# Substitutions in an antibody Fv against a helix-turn-helix protein

The target is a helix-turn-helix DNA binding domain protein from Gracegardnervirinae.

Target sequence: MDTIEQILELRDKRRPPVADELQEIDDEIAKLVRKALEVDGYSAIELARRLGITRSRVYQLRDRAR

Starting Fv, with each chain numbered sequentially: VH: QVQLQESGPGLVKPSETLSLTCTVSGGSVSSDGSLWGWIRQPPGKGLEWIGSIEHTGHTHYNPSLKSRVTISVDTSKNQFSLKMNSMTAADTAVYYCARHGDPDDDDDYRPSSEYFEYWGQGTLVTVSS VL: QSALTQPPSVSGAPGQRVAISCTGSSANIGGGYYVHWYQQLPRTAPKLLIYGNSNRPSGVPDRFSGSQSGTSASLVITGLQPEDEADYFCQSYDSSLSEEVFGTGTKVTVL

In silico complex, binder last:
Amino acid sequence: MDTIEQILELRDKRRPPVADELQEIDDEIAKLVRKALEVDGYSAIELARRLGITRSRVYQLRDRAR
Amino acid sequence: QVQLQESGPGLVKPSETLSLTCTVSGGSVSSDGSLWGWIRQPPGKGLEWIGSIEHTGHTHYNPSLKSRVTISVDTSKNQFSLKMNSMTAADTAVYYCARHGDPDDDDDYRPSSEYFEYWGQGTLVTVSS
Amino acid sequence: QSALTQPPSVSGAPGQRVAISCTGSSANIGGGYYVHWYQQLPRTAPKLLIYGNSNRPSGVPDRFSGSQSGTSASLVITGLQPEDEADYFCQSYDSSLSEEVFGTGTKVTVL
């Protein structure tokens, strides 16, 4: 399963669960965004378009995973 | 502040290749998150995006021009360049280089569109025999 | 074949309000892509005027404002000044064309 597909699956799970589960999902999304950019070599513009977010938000997610 | 300056020939013969260079000062072409673009404007007409290049080297081209356009970066000279093959009279225009706006904190629910924050002065390229 | 259509010209007397429409489609503005605006004074490069639908860069007077609704956007100039006489372009991304697209342009004339 490619990294973008993994991100999309986690995003679909962002129903209103308890707060700890949301943070775990958000942390995993950030890690996969970082992997997509830094390991898998995806374009940030292409990733942003596939995720329906801005290029700015893509970099914010990458930086959250530190 | 980032400043951009186009350089290259003002006259190109039909069927030949245009080669333009944008020299960047006050910032780096390889700066994290940076995106650099080329836009053109025929005299008295509107603006057309040609293409853009990410700091990582990923390129994005206007599909109507893609078959004859190459954008590249020279990090050692702090420049990015436009090469456009098979020029015709319809390609006569002012060519601008630009830096897209920096990433900011944004809403998760907005798709990307990439604005042009800093523009060069533009250079007129005439295609004539 | 313009994805973003603007009126060719608008005019107003000094101090008046003018509005410039940017009409798109579900493939661009209606798909949620931000709208940006540029001012081009005669024989100069375009200058960023509004980004992200409604944000003004530093140095742009607050008499310039932008908004977006549905598949369209609008630039409003209040307190029109002689130096506002210029061409104005909207810009967004079109997902069906896979390109950054500019509007057809509007010449603002100050009477």

Nothing here was measured; all structures and effects on binding are computed predictions.

1. The predicted affinity conferred by heavy-chain Tyr109Phe with light-chain Tyr93Ser trails that of the starting design, which remains the current lead. Originally, heavy-chain Tyr109 only grazes target Arg14 and Gly52, while light-chain Tyr93 lies against target Arg49. The mutant cannot be placed reliably. Losing the ring beside that arginine is a plausible cause, though the two substitutions are not separated.

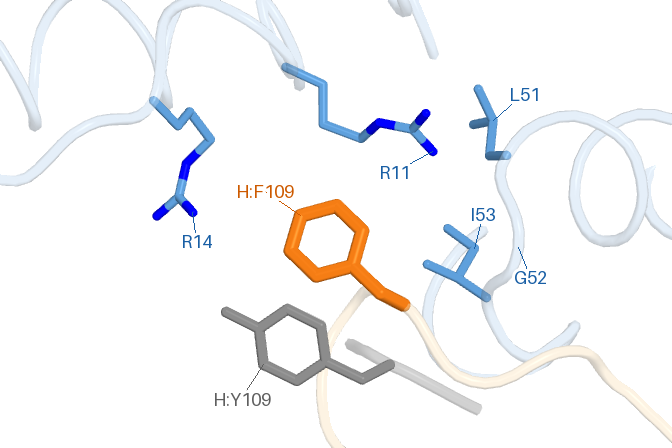
Heavy-chain Tyr109Phe, with the old side chain in gray, the new in orange, and target Arg11, Arg14, Leu51, Gly52 and Ile53 in blue. In every panel, a dashed line is a polar contact in that particular model; the discussion ignores those that don't recur across predictions.

2. The heavy-chain Gly101Asn and Tyr109Glu mutant is predicted to engage the target more strongly than the current lead, and both substitutions are carried forward. Heavy-chain residue 101 gives up its backbone hydrogen bond to target Arg55, but neighbouring Asp102 gains bonds to the backbone of target Arg55 and Ser56 and to the Ser56 hydroxyl. Heavy-chain Glu109 merely brushes target Gly52, and light-chain Tyr34 leaves target Thr54. The benefit may therefore be indirect, through a better seated CDR-H3.

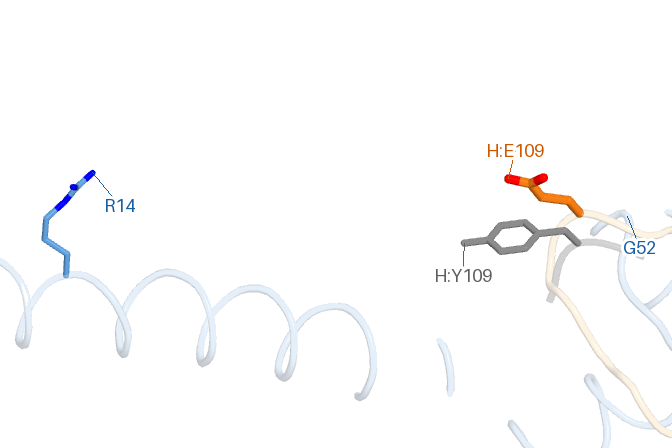
Heavy-chain Tyr109Glu beside target Arg14 and Gly52.

3. Light-chain Asn55Lys is predicted to be affinity-preserving, and the current lead stands. Neither side chain at this CDR-L2 position makes a lasting contact with the target, which probably explains the indifference. Elsewhere, heavy-chain Asp104 gains a hydrogen bond to target Gln60, and heavy-chain Pro111 slips off target Gly52.

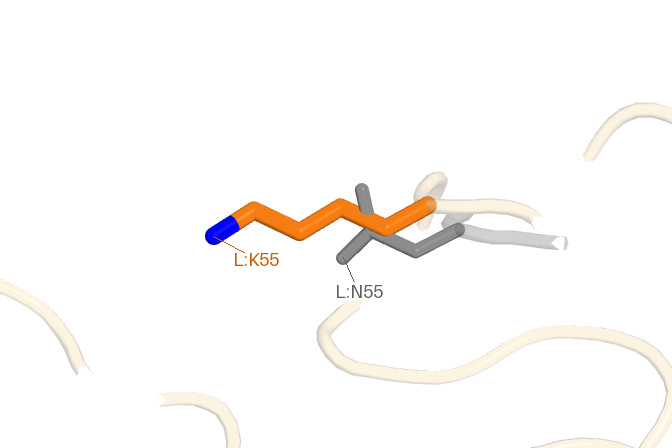
Light-chain Asn55Lys, with no target residue near enough to draw.

4. Once heavy-chain Glu114Asp and light-chain Glu100Lys are introduced, the Fv is modelled as a weaker binder, and neither is kept. The shorter aspartate retains the salt bridge to target Arg55 but no longer packs against it. The lysine forfeits the salt bridge to target Arg49, as one expects of a charge reversal. A new hydrogen bond from light-chain Tyr93 to that arginine apparently cannot compensate.

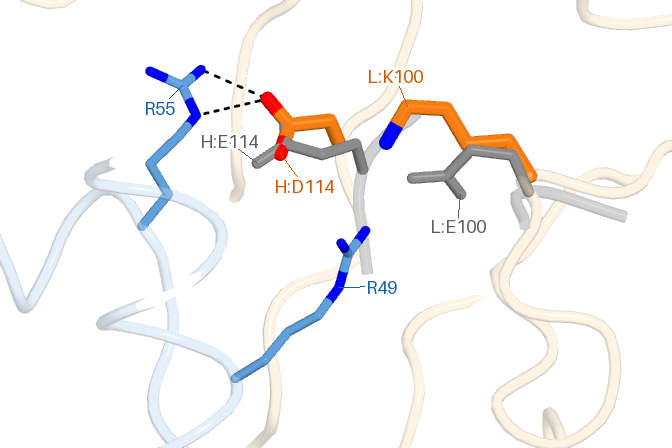
Heavy-chain Glu114Asp and light-chain Glu100Lys with target Arg49 and Arg55.

5. Following heavy-chain Glu114Arg and light-chain Tyr93Lys, the Fv is expected to bind far less tightly than the current lead. The glutamate pairs with target Arg55 and the tyrosine rests on target Arg49, so each substitution puts a positive charge where an arginine docks. Repulsion is the natural inference, although the mutant yields no dependable complex to inspect.

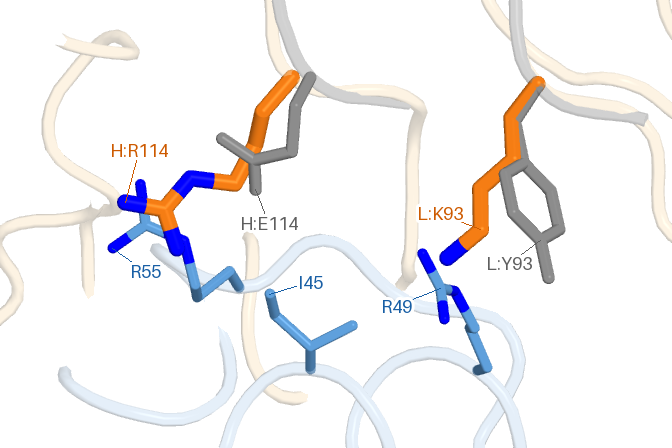
Heavy-chain Glu114Arg and light-chain Tyr93Lys, overlaid on the earlier pose, with target Ile45, Arg49 and Arg55.

6. If we introduce heavy-chain Glu54Met and His60Lys, we see much looser predicted binding. In the current lead, heavy-chain Glu54 hydrogen-bonds to target Ser43 and the Ala44 backbone, while heavy-chain His60 sits against target Ile45 and Glu46. No convincing pose emerges for the mutant. A carboxylate suits the exposed amides at the start of a helix, and methionine presumably cannot take over that role.

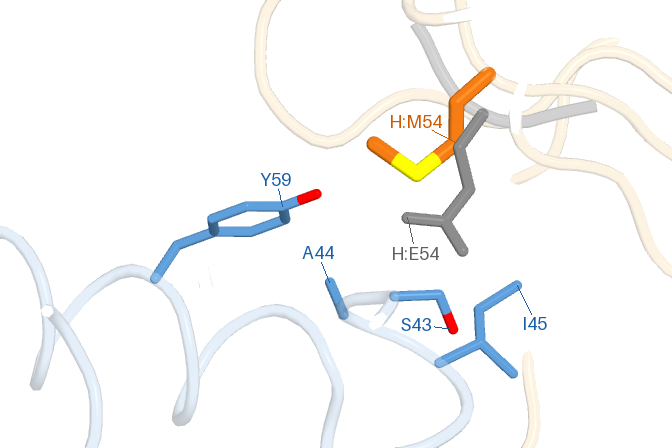
Heavy-chain Glu54Met, overlaid on the earlier pose, with target Ser43, Ala44, Ile45 and Tyr59.

7. The computed affinity conferred by heavy-chain His100Glu and Glu114Arg falls far below that of the current lead. The histidine only skims target Arg55, whereas the original glutamate forms a salt bridge with it. The mutant's binding mode is uncertain, but an acid at heavy-chain position 100 does not appear to rescue the charge reversal.

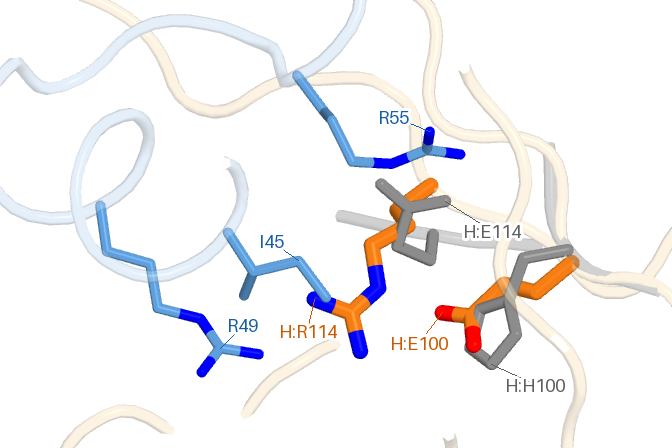
Heavy-chain His100Glu and Glu114Arg, overlaid on the earlier pose, with target Ile45, Arg49 and Arg55.

8. The heavy-chain Asp32Leu and Pro111Asn mutant is predicted to engage the target far less strongly than the current lead. Leucine cannot reproduce the aspartate's salt bridge to target Arg62, and the proline, which rests on target Gly52, may also stiffen CDR-H3. Either loss could matter, and there is no trustworthy pose to distinguish them.

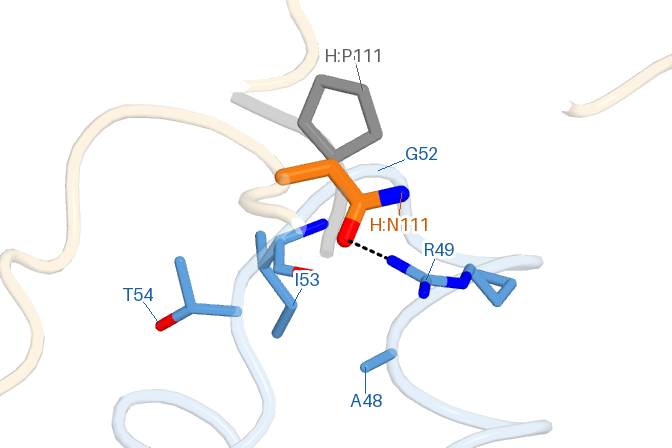
Heavy-chain Pro111Asn with target Ala48, Arg49, Gly52, Ile53 and Thr54.

9. Heavy-chain His58Asn with Pro111Phe is computed to be affinity-lowering. Asparagine still touches target Ser43 but lacks the histidine's hydrogen bond to the target Gly41 backbone, perhaps because it is shorter. Phenylalanine preserves the contact with target Gly52. Meanwhile, target Ile45 trades heavy-chain Leu35 and Glu54 for heavy-chain Glu114, and heavy-chain Asp102 loses its bond to the target Arg55 backbone, suggesting a broader shift in fit.

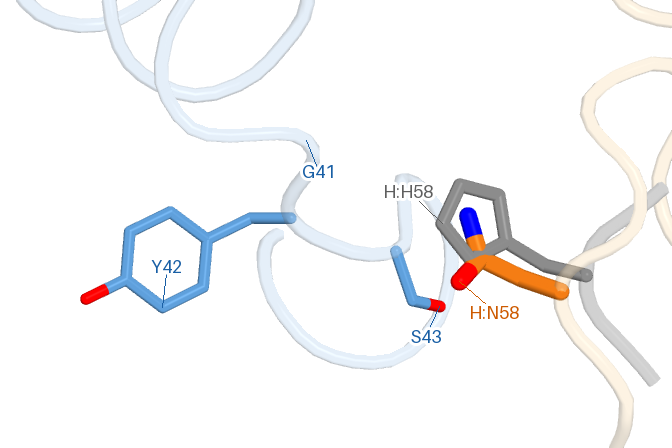
Heavy-chain His58Asn with target Gly41, Tyr42 and Ser43.

10. Once heavy-chain Glu54Gln and His58Thr are introduced, the Fv becomes a much weaker binder in the prediction, with no well-defined pose. The original pair hydrogen-bonds to target Gly41, Ser43 and Ala44. Glutamine keeps the shape but drops the charge, and threonine has less reach than histidine. Together with mutant 6, this suggests that the CDR-H2 patch tolerates little change.

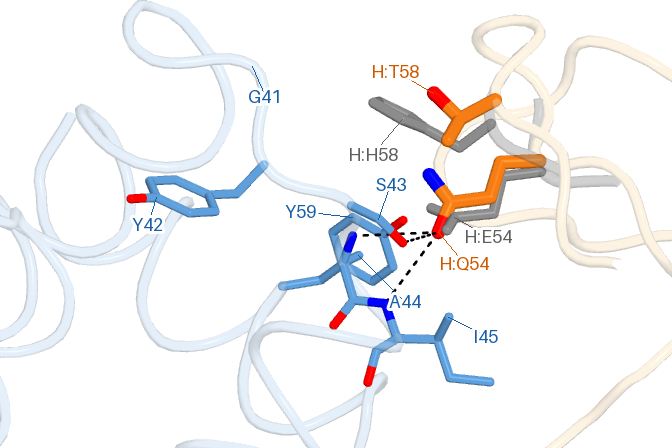
Heavy-chain Glu54Gln and His58Thr with target Gly41 through Ile45 and Tyr59.

11. Following heavy-chain His58Asn and Glu114Asp, the Fv is expected to bind less tightly than the current lead. Both behave as before: asparagine misses the target Gly41 backbone, and aspartate keeps the salt bridge to target Arg55 without the packing. Heavy-chain Ser112 gains a hydrogen bond to that arginine's backbone, seemingly too little to offset the shorter side chains.

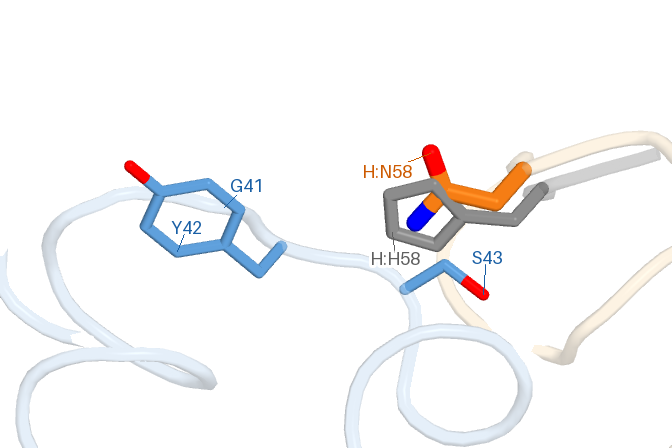
Heavy-chain His58Asn beside target Gly41, Tyr42 and Ser43.

12. If we introduce heavy-chain Gly33Arg, we see tighter predicted binding, and this mutant becomes the current lead. The backbone hydrogen bond from this CDR-H1 position to target Arg55 survives, while the new side chain lies against target Tyr59 and forms a salt bridge with target Asp63. These additions apparently outweigh the nearby positive charge of target Arg62. Here the gain belongs to a single substitution.

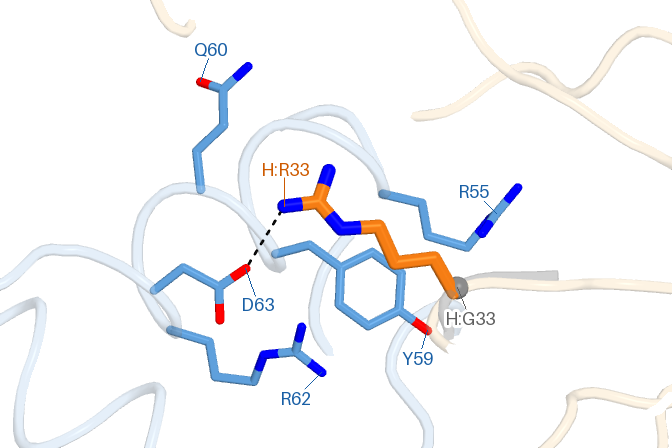
Heavy-chain Gly33Arg with target Arg55, Tyr59, Gln60, Arg62 and Asp63.

13. The predicted affinity conferred by heavy-chain Pro103Tyr and Ser112Asn exceeds that of the current lead, and both are carried forward. Asparagine keeps the serine's main-chain bond to target Ile53, adds packing against target Thr54 and Arg55, and hydrogen-bonds to the latter's backbone. Heavy-chain Asp104 also picks up target Thr54, and heavy-chain Glu109 meets target Ile53. The tyrosine, like the proline, makes only glancing contact, though it could contribute by reshaping the loop.

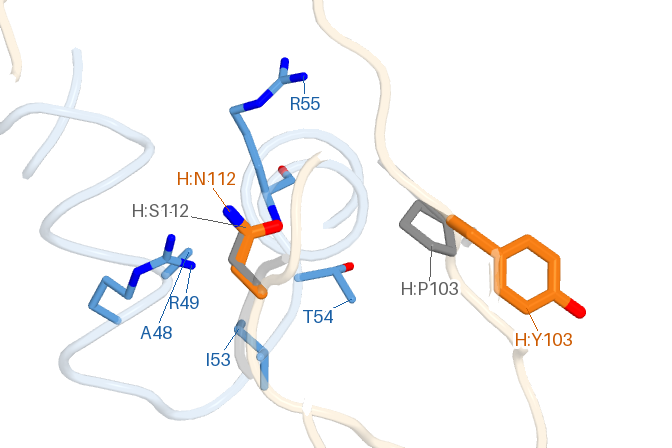
Heavy-chain Pro103Tyr and Ser112Asn with target Ala48, Arg49, Ile53, Thr54 and Arg55.

14. The heavy-chain Asp102Glu and Asp104Glu mutant is modelled as engaging the target less strongly than the current lead. Heavy-chain Glu102 keeps the hydrogen bonds to target Arg55 and Ser56, but heavy-chain Glu104 loses both the salt bridge to target Arg57 and the hydrogen bond to target Thr54. Heavy-chain Asn112 also sheds its recently gained contacts. With charge unchanged, the extra length probably crowds a closely fitted loop.

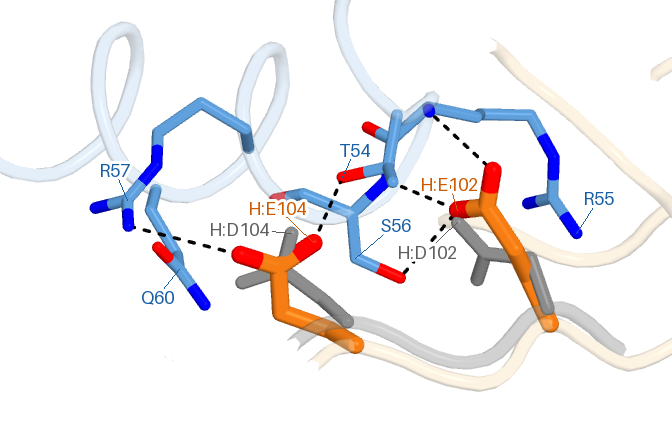
Heavy-chain Asp102Glu and Asp104Glu with target Thr54 through Arg57 and Gln60.

15. Heavy-chain Asp32Glu with light-chain Tyr93Arg is predicted to be affinity-lowering, and neither is kept. Either acid pairs with target Arg62 while sitting near target Asp63. The new arginine still packs against target Arg49 but brings like charges together, which seems the likelier culprit. Heavy-chain Glu114 adds a contact with target Ile45.

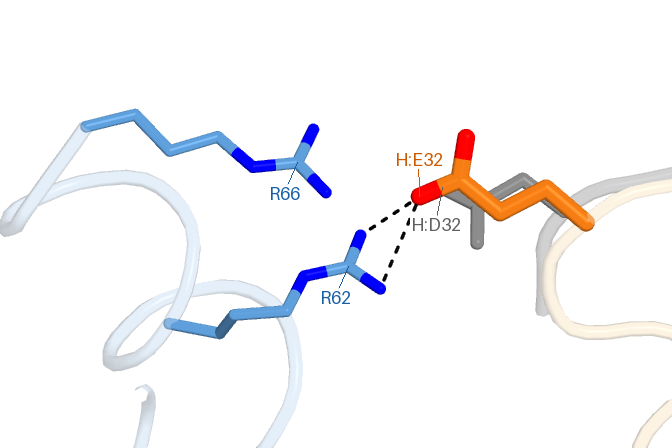
Heavy-chain Asp32Glu with target Arg62 and Arg66.

The best design overall is mutant 13, which carries heavy-chain Gly33Arg, Gly101Asn, Pro103Tyr, Tyr109Glu and Ser112Asn with an unchanged light chain. It is predicted to bind far better than the starting Fv, and its interface is modelled with confidence.

Final sequence: VH: QVQLQESGPGLVKPSETLSLTCTVSGGSVSSDRSLWGWIRQPPGKGLEWIGSIEHTGHTHYNPSLKSRVTISVDTSKNQFSLKMNSMTAADTAVYYCARHNDYDDDDDERPNSEYFEYWGQGTLVTVSS VL: QSALTQPPSVSGAPGQRVAISCTGSSANIGGGYYVHWYQQLPRTAPKLLIYGNSNRPSGVPDRFSGSQSGTSASLVITGLQPEDEADYFCQSYDSSLSEEVFGTGTKVTVL

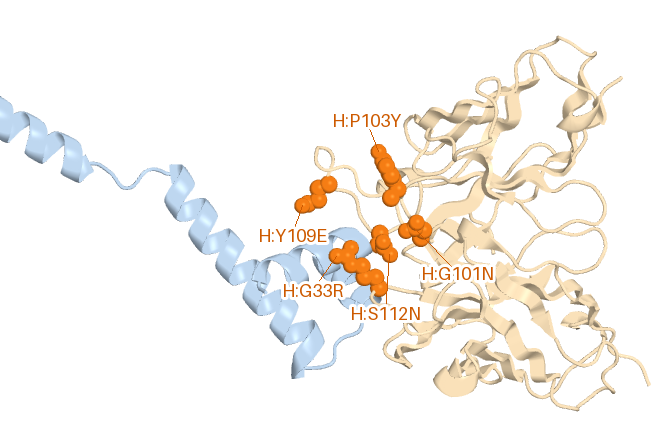
The whole final complex, with the target in pale blue, the Fv in pale orange, and side chains that differ from the start as orange spheres.

Against this target, the predictions favor acids facing its arginines: heavy-chain Asp32 for target Arg62, heavy-chain Glu114 for target Arg55, heavy-chain Asp104 and Glu109 for target Arg57, and light-chain Glu100, supported by the light-chain Tyr93 ring, for target Arg49. A positive side chain is favored at heavy-chain position 33, where it reaches target Tyr59 and Asp63.

They also favor polar groups of well-matched length. Heavy-chain Glu54, His58 and His60 hold the target from Gly41 to Ile45, with hydrophobic packing from heavy-chain Leu35. Heavy-chain Asp102, Asn112 and the Arg110 backbone hold it from Ile53 to Ser56.

The predictions argue against positive charge at heavy-chain position 114 or light-chain positions 93 and 100, removing the acid at heavy-chain 32 or 54, shortening heavy-chain 58 or 114, and lengthening the aspartates at heavy-chain 102 and 104. All of these cautions come from paired substitutions, so the share due to each position remains an inference.